The starting design was a 90-residue minibinder set against a Roadblock/LAMTOR2 domain-containing protein from a Candidatus Lokiarchaeota archaeon. All structures and effects on binding described here came from computation, with no experiment behind them.

Target sequence: MSKAEIEPKLAGIMSEIAEVEGIVAFDPKGDVISGQTIGGDDVQKIAKTASDLLPRLTLLGSSIQKGSPREVTIGLTKGYAIIVFGTKYSIMCFVGEDAKTQLGLLSRQIKEIAN

Starting binder sequence: SEEEEEALQKAHKKMVVDVINEEIARRQAKGPLTKEEILQLAAKAWNLSEEFYKELMEVFKEAERRGLGEEPTRAKMEELREELREKLRQ

Backbone model:
Amino acid sequence: MSKAEIEPKLAGIMSEIAEVEGIVAFDPKGDVISGQTIGGDDVQKIAKTASDLLPRLTLLGSSIQKGSPREVTIGLTKGYAIIVFGTKYSIMCFVGEDAKTQLGLLSRQIKEIAN
Amino acid sequence: SEEEEEALQKAHKKMVVDVINEEIARRQAKGPLTKEEILQLAAKAWNLSEEFYKELMEVFKEAERRGLGEEPTRAKMEELREELREKLRQ
């Protein structure tokens, strides 16, 4: 829950998976708890933008009677983003184009931290 | 160029990971480390990394603007590697 508890876990993921370019934990309001990037990123803006997806994803889940969103993976022209909406907090990670084979591992590790 | 910046980003991350692993090995030679100690070391390194990357990018862009080739950026990377080593030993 606190920055001190989550920060080392995010650093672990950042260190273990070569293609991870940033990882950000945020609360339901979109406020950053802890974030680490290689550099040059506005983690507060990233977290707020990611948080703003939740109402739309919730409506989608409800519309198809599948419940609340747990995770979204976004394929982008230069990479991928994974957002896990966890029970304690949410975590977003973004990776480069070469990370496709790492997405399953990354999702699993993020879920363990977020839940 | 975008391609060169992406390569620099990857090289910077590799440098940070290499230094973390070196320090882990140095400490493990003196006795086992807990997972928490390893993760705290990694957190310290990544917290420092953001300002280091900013400095590295400034050198890269100046070298690109002045047509100086890769040597200024490579030299700065080695300087930052040594500084990170020193800070992690503290």

The binder met the target with its first two helices. From helix 1, Gln9, Lys13 and Val17 lay against the target's Ile38, Ala18 and Ser15, while Glu2 and Lys10 formed salt bridges with the target's Lys78 and Asp98. From helix 2, Leu39, Ala42 and Trp46 rested along a target helix bearing Pro8, Ala11 and Met14, and Tyr53 covered the target's loop residues Ile38 and Gly39.

## Candidate 1: K13T

K13T, in helix 1, ranked far worse than the start. The binder's Lys13 had hydrogen-bonded to the backbone of target Met14, Ile17, Ala18 and Val20, where a helix gives way to a loop, and packed against Ala18 and Ile38. With threonine, no reliable binding arrangement emerged. Exposed carbonyls at a helix end welcome a positive amine, which short, neutral threonine cannot supply.

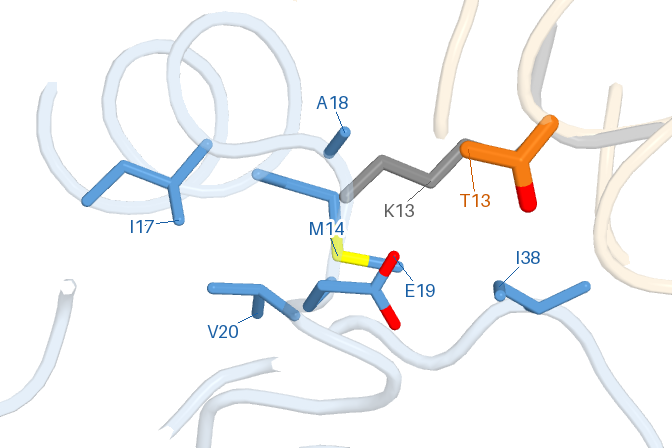
K13T overlaid on the earlier pose near target Met14, Ile17, Ala18 and Val20, with the old side chain gray, the new one orange and target residues blue. Dashes in these pictures mark polar contacts in a single prediction; the description keeps to bonds found in a majority of the models.

## Candidate 2: E2Q

With E2Q the ranking was essentially unchanged. The binder's Glu2, at the start of helix 1, had formed a salt bridge with target Lys78, whereas neutral glutamine only grazed it. That charge pair apparently contributed little.

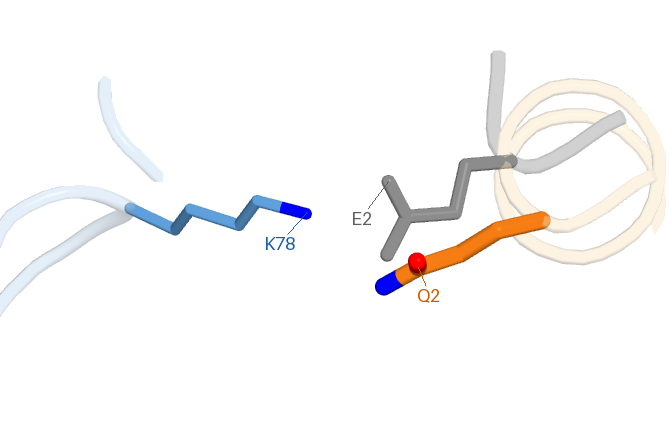
E2Q beside target Lys78.

## Candidate 3: E2V/K13R

E2V/K13R was far less likely to bind than the start, by the model, and could not be placed with confidence. Valine removed the charge that paired with target Lys78, while arginine kept a positive charge at binder position 13. The mutations were not separated, but the tolerance of E2Q made K13R the likelier cause. Arginine's broad, flat tip may not fit backbone groups gathered around a compact amine.

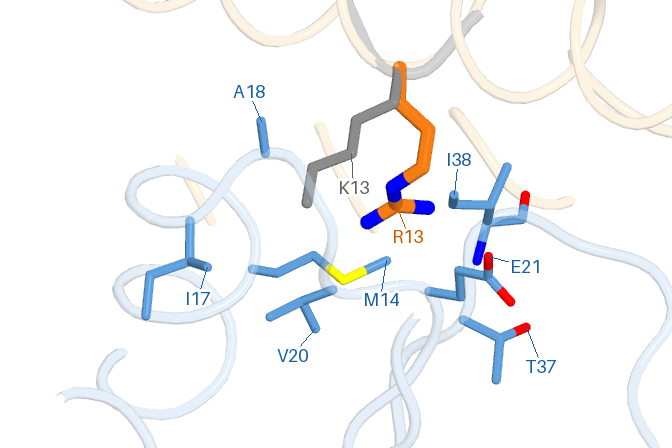
K13R overlaid on the earlier pose, with target Met14, Ile17, Ala18 and Val20.

## Candidate 4: A42V

A42V, in helix 2, came out behind in the prediction. Valine packed against target Ala11 just as alanine had, and the binder's Ala43 gained contact with target Pro8. The contacts did not explain the loss, though valine branches next to the backbone and is less comfortable in a helix.

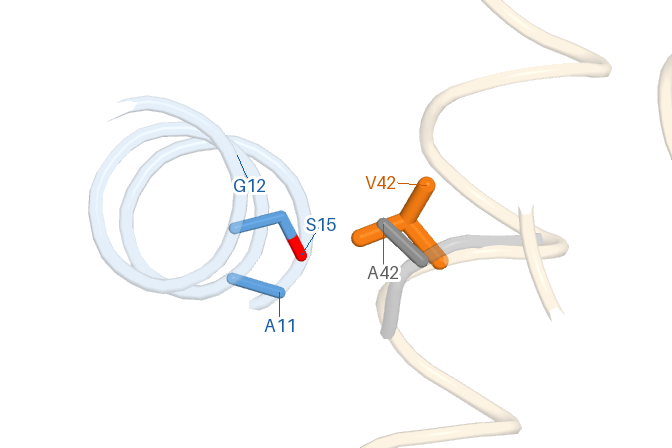
A42V with target Ala11, Gly12 and Ser15.

## Candidate 5: E36D

The prediction scarcely moved for E36D. The binder's Glu36, in helix 2, had only brushed target Pro8, and the shorter aspartate made no lasting contact. There seemed to be little to lose at this edge.

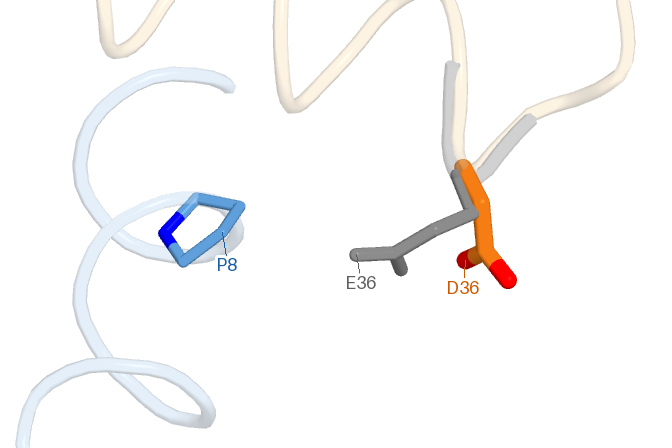
E36D near target Pro8.

## Candidate 6: Q9I

Q9I made a poorer predicted binder than the start. At this helix 1 position, glutamine and isoleucine both packed against target Ile38, so the contacts offered no clear reason. A hydrophobic neighbor did not make a more hydrophobic side chain an improvement.

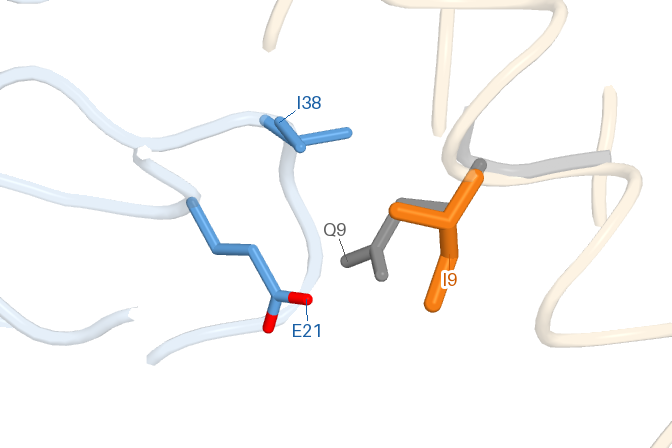
Q9I with target Glu21 and Ile38.

## Candidate 7: Q9F

Q9F ranked far worse than the start. Where the binder's Gln9 had rested on target Ile38, phenylalanine left the model without a dependable pose. Together with Q9I, this suggested a site suited to a slender, flexible, polar side chain.

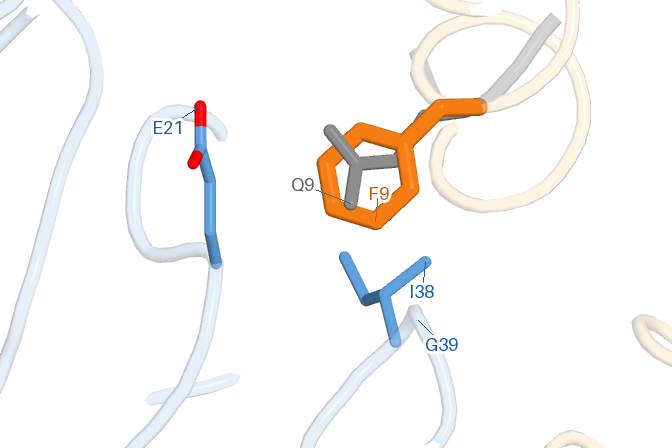
Q9F with target Glu21, Ile38 and Gly39.

## Candidate 8: Q9R/A43E

Q9R/A43E was predicted to destabilize the complex. Arg9 kept the packing on target Ile38 and added salt bridges to Glu21 and Asp41 and a hydrogen bond to the Gly39 backbone. In helix 2, Glu43 packed against target Glu7 and Pro8, which alanine had hardly reached, bringing its negative charge close to that of Glu7. The binder's Glu6 also came near target Glu21. Repulsion may have outweighed the new bonds, but neither mutation was tested alone.

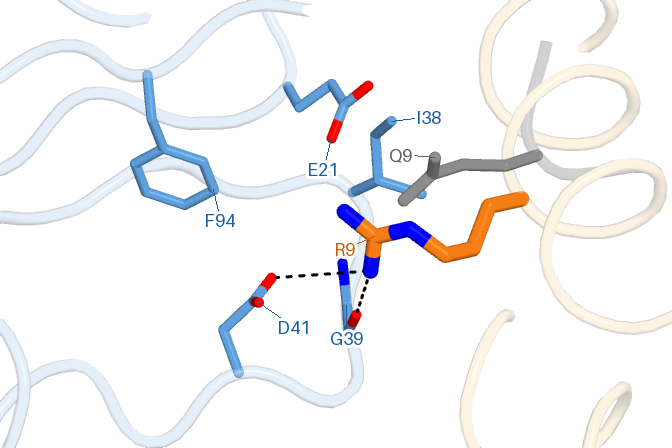
Q9R with target Glu21, Ile38, Gly39 and Asp41.

## Candidate 9: E6K

E6K came out ahead in the prediction. The binder's Glu6, in helix 1, had made only glancing contact with target Lys78, whereas lysine formed a salt bridge with Glu21 on a target strand. Replacing an acid with a partner for that carboxylate plausibly explained the gain. This candidate became the running best.

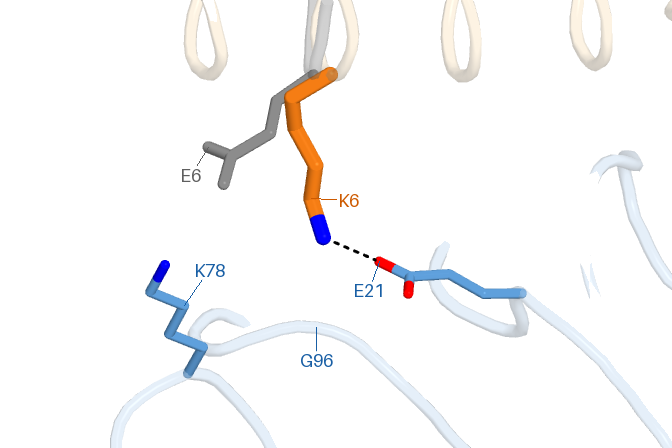
E6K with target Glu21, Lys78 and Gly96.

## Candidate 10: Q9F

Q9F, now alongside Lys6, was a far poorer predicted binder than the running best. Phenylalanine kept glutamine's packing on target Ile38 and also lay against Glu21, while the binder's Trp46 lost its packing on target Gln36. The ring may have crowded the site and covered a carboxylate without offering it a hydrogen bond.

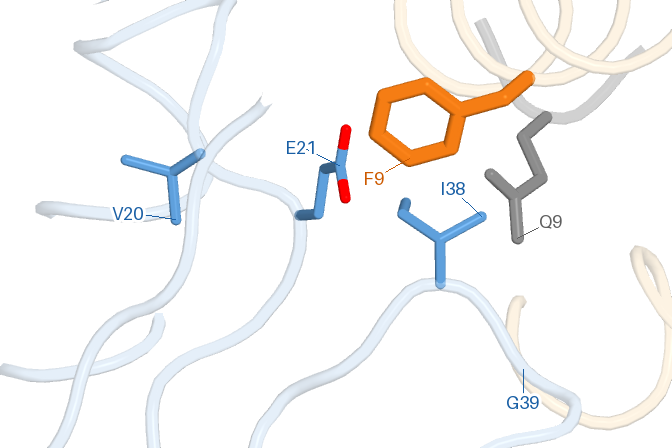
Q9F with target Val20, Glu21, Ile38 and Gly39.

## Candidate 11: H12F

H12F ranked level with the running best. Histidine and phenylalanine at this helix 1 position both just skimmed target Ile38, so the ring's polarity probably mattered little. Lys6 remained the only mutation carried forward.

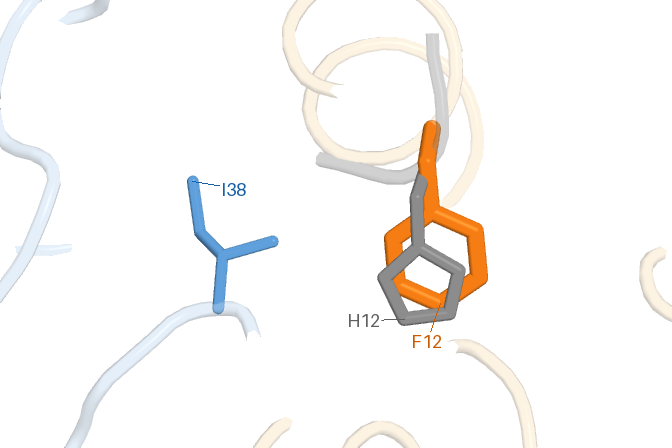
H12F near target Ile38.

## Candidate 12: N47F/Y53L

N47F/Y53L fell far behind in the prediction, with no trustworthy placement on the target. In the running best, helix 2 residue Asn47 had only lightly touched target Glu7 and Gln36, while Tyr53 packed against Ile38 and Gly39. Losing tyrosine's broad cover over that loop, or adding a ring beside polar residues, could each have been responsible.

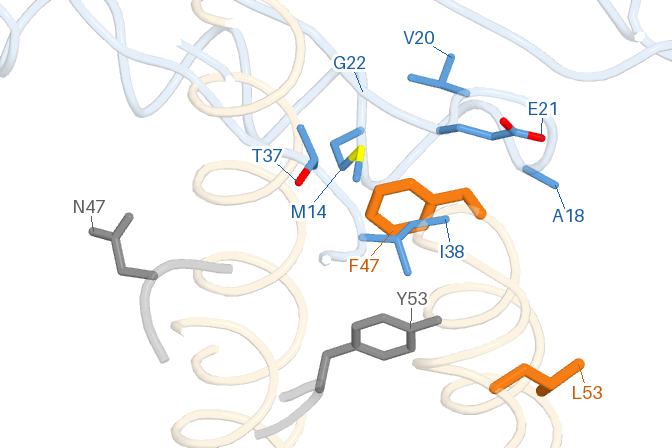
N47F/Y53L overlaid on the earlier pose, with target Met14, Ala18, Thr37 and Ile38.

## Candidate 13: L39Q/A42Q

L39Q/A42Q, both in helix 2, was predicted to stabilize the complex. Gln39 kept leucine's packing on target Pro8 and extended to Lys9. Gln42 kept alanine's contact with target Ala11, added packing on Ser15 and hydrogen-bonded to Glu16. The binder's Tyr53 lost its packing on target Ile38.

Glutamine can lay its unbranched stem along a helix while presenting a polar tip, which may have suited this partly polar surface. Neither mutation could take sole credit, and both joined Lys6 in the running best.

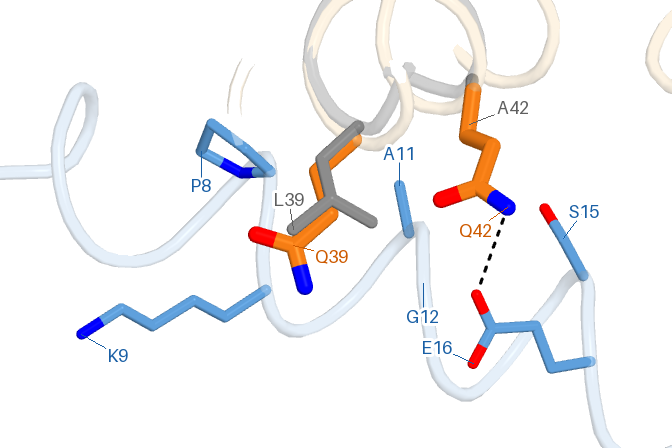
L39Q/A42Q with target Pro8, Lys9, Ala11, Ser15 and Glu16.

## Candidate 14: K6Y

K6Y was more likely to bind than the running best, by the model. Tyrosine replaced the salt bridge to target Glu21 with a hydrogen bond and packing against the same residue, and the binder's Glu50 gained packing on target Gln36. Position 6 thus did not need a positive charge, and a hydrogen-bond donor with a broad surface apparently served better. Tyr6 was carried forward with Gln39 and Gln42.

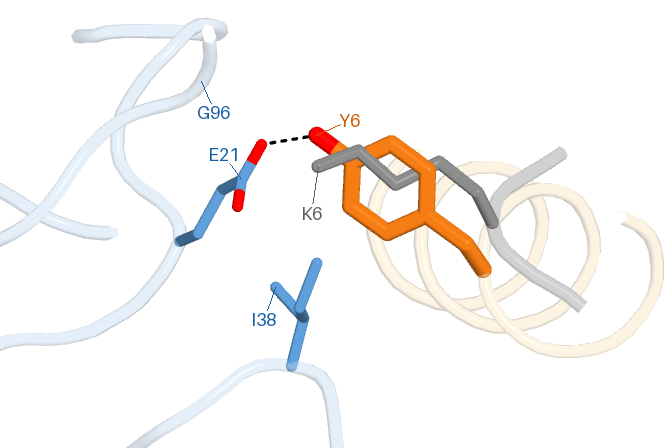
K6Y with target Glu21, Ile38 and Gly96.

## Candidate 15: I20Q/S49R

I20Q/S49R left the ranking about where it was. Both original residues had been marginal contacts. Gln20, in helix 1, now hydrogen-bonded to target Ser15, and Arg49, in helix 2, bonded to the backbone of target Thr37, Ile38 and Gly39 and packed on Ile38. The binder's Tyr53 reached target Gly40, while its Glu50 lost packing on Gln36. New polar bonds must repay the cost of shedding water, which may be why they brought no net gain. Neither mutation was kept.

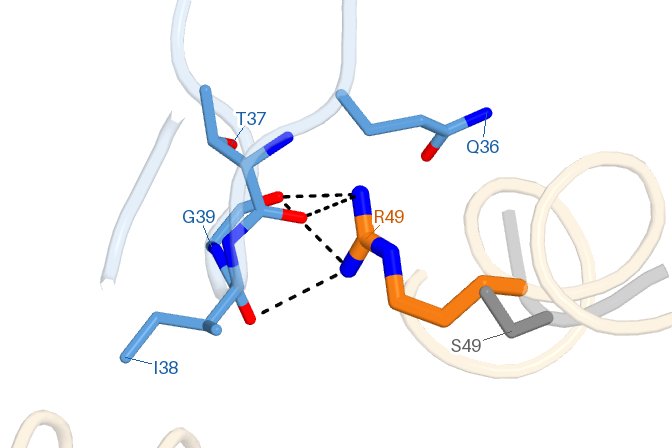
S49R with target Gln36, Thr37, Ile38 and Gly39.

## Candidate 16: Q39I

Q39I ranked far worse than the running best. Isoleucine packed on target Pro8 as glutamine had. The binder's Ala43 gained contact with Pro8 too, and its Glu50 lost packing on target Gln36. These shifts hardly accounted for so large a drop, although a stiff, branched side chain might have altered how helix 2 sat.

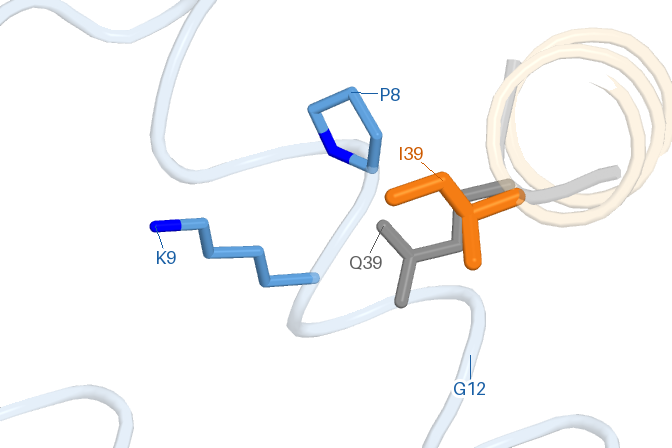
Q39I with target Pro8, Lys9 and Gly12.

## Candidate 17: Q39Y

By the model, Q39Y was less likely to bind than the running best. Tyrosine kept the contact with target Pro8 and added Gly12, while the binder's Tyr53 gained packing on target Gly40. The extra contact did not help, and as with isoleucine, flexible glutamine perhaps fitted this surface more easily.

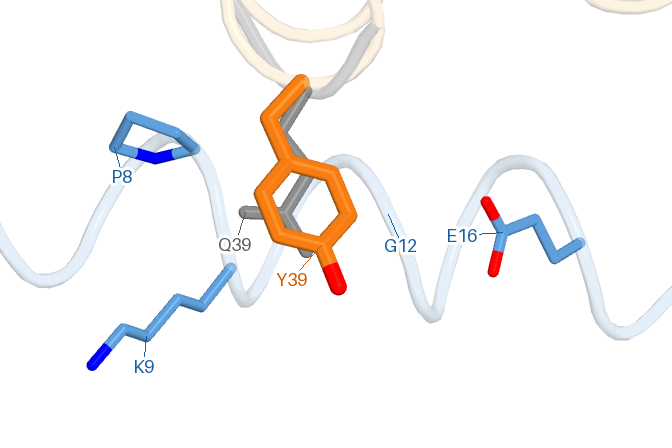
Q39Y with target Pro8, Lys9, Gly12 and Glu16.

## The final design and the target's preferences

The best design overall was candidate 14, carrying E6Y/L39Q/A42Q relative to the start. It ranked far better than the starting design, and its interface was predicted with confidence.

Final binder sequence: SEEEEYALQKAHKKMVVDVINEEIARRQAKGPLTKEEIQQLQAKAWNLSEEFYKELMEVFKEAERRGLGEEPTRAKMEELREELREKLRQ

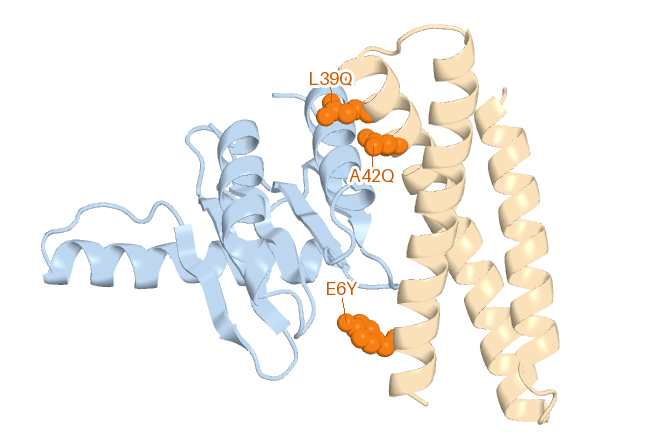
The final complex, with the target pale blue, the binder pale orange and the side chains that differ from the start as orange spheres.

On helix 1, the predictions favored lysine at position 13, bonding to the target backbone at Met14, Ile17, Ala18 and Val20. They preferred glutamine at position 9 against target Ile38 and Gly39, and a hydrogen-bond donor at position 6 for target Glu21, with tyrosine ahead of lysine.

On helix 2, they favored glutamines at positions 39 and 42, along the target helix from Pro8 to Glu16. The binder's Trp46 packed against target Ala11, Met14 and Gln36 and hydrogen-bonded to Ser15, while its Val17, Gln40 and Glu50 met target Ser15, Pro8 and Gln36 respectively. These residues were never varied, so their importance remained untested. The binder's Tyr53, over target Gly39, was changed only together with Asn47, at a large predicted cost.

The predictions argued against replacing the binder's Lys13, against isoleucine or aromatic rings at positions 9 and 39, against valine at 42 and, more tentatively, against acids near target Glu7 or Glu21. Changes at the peripheral positions 2, 12 and 36 were tolerated when made alone. Overall, the model favored well-fitted polar side chains that also packed, and added contacts alone did not ensure a better predicted binder.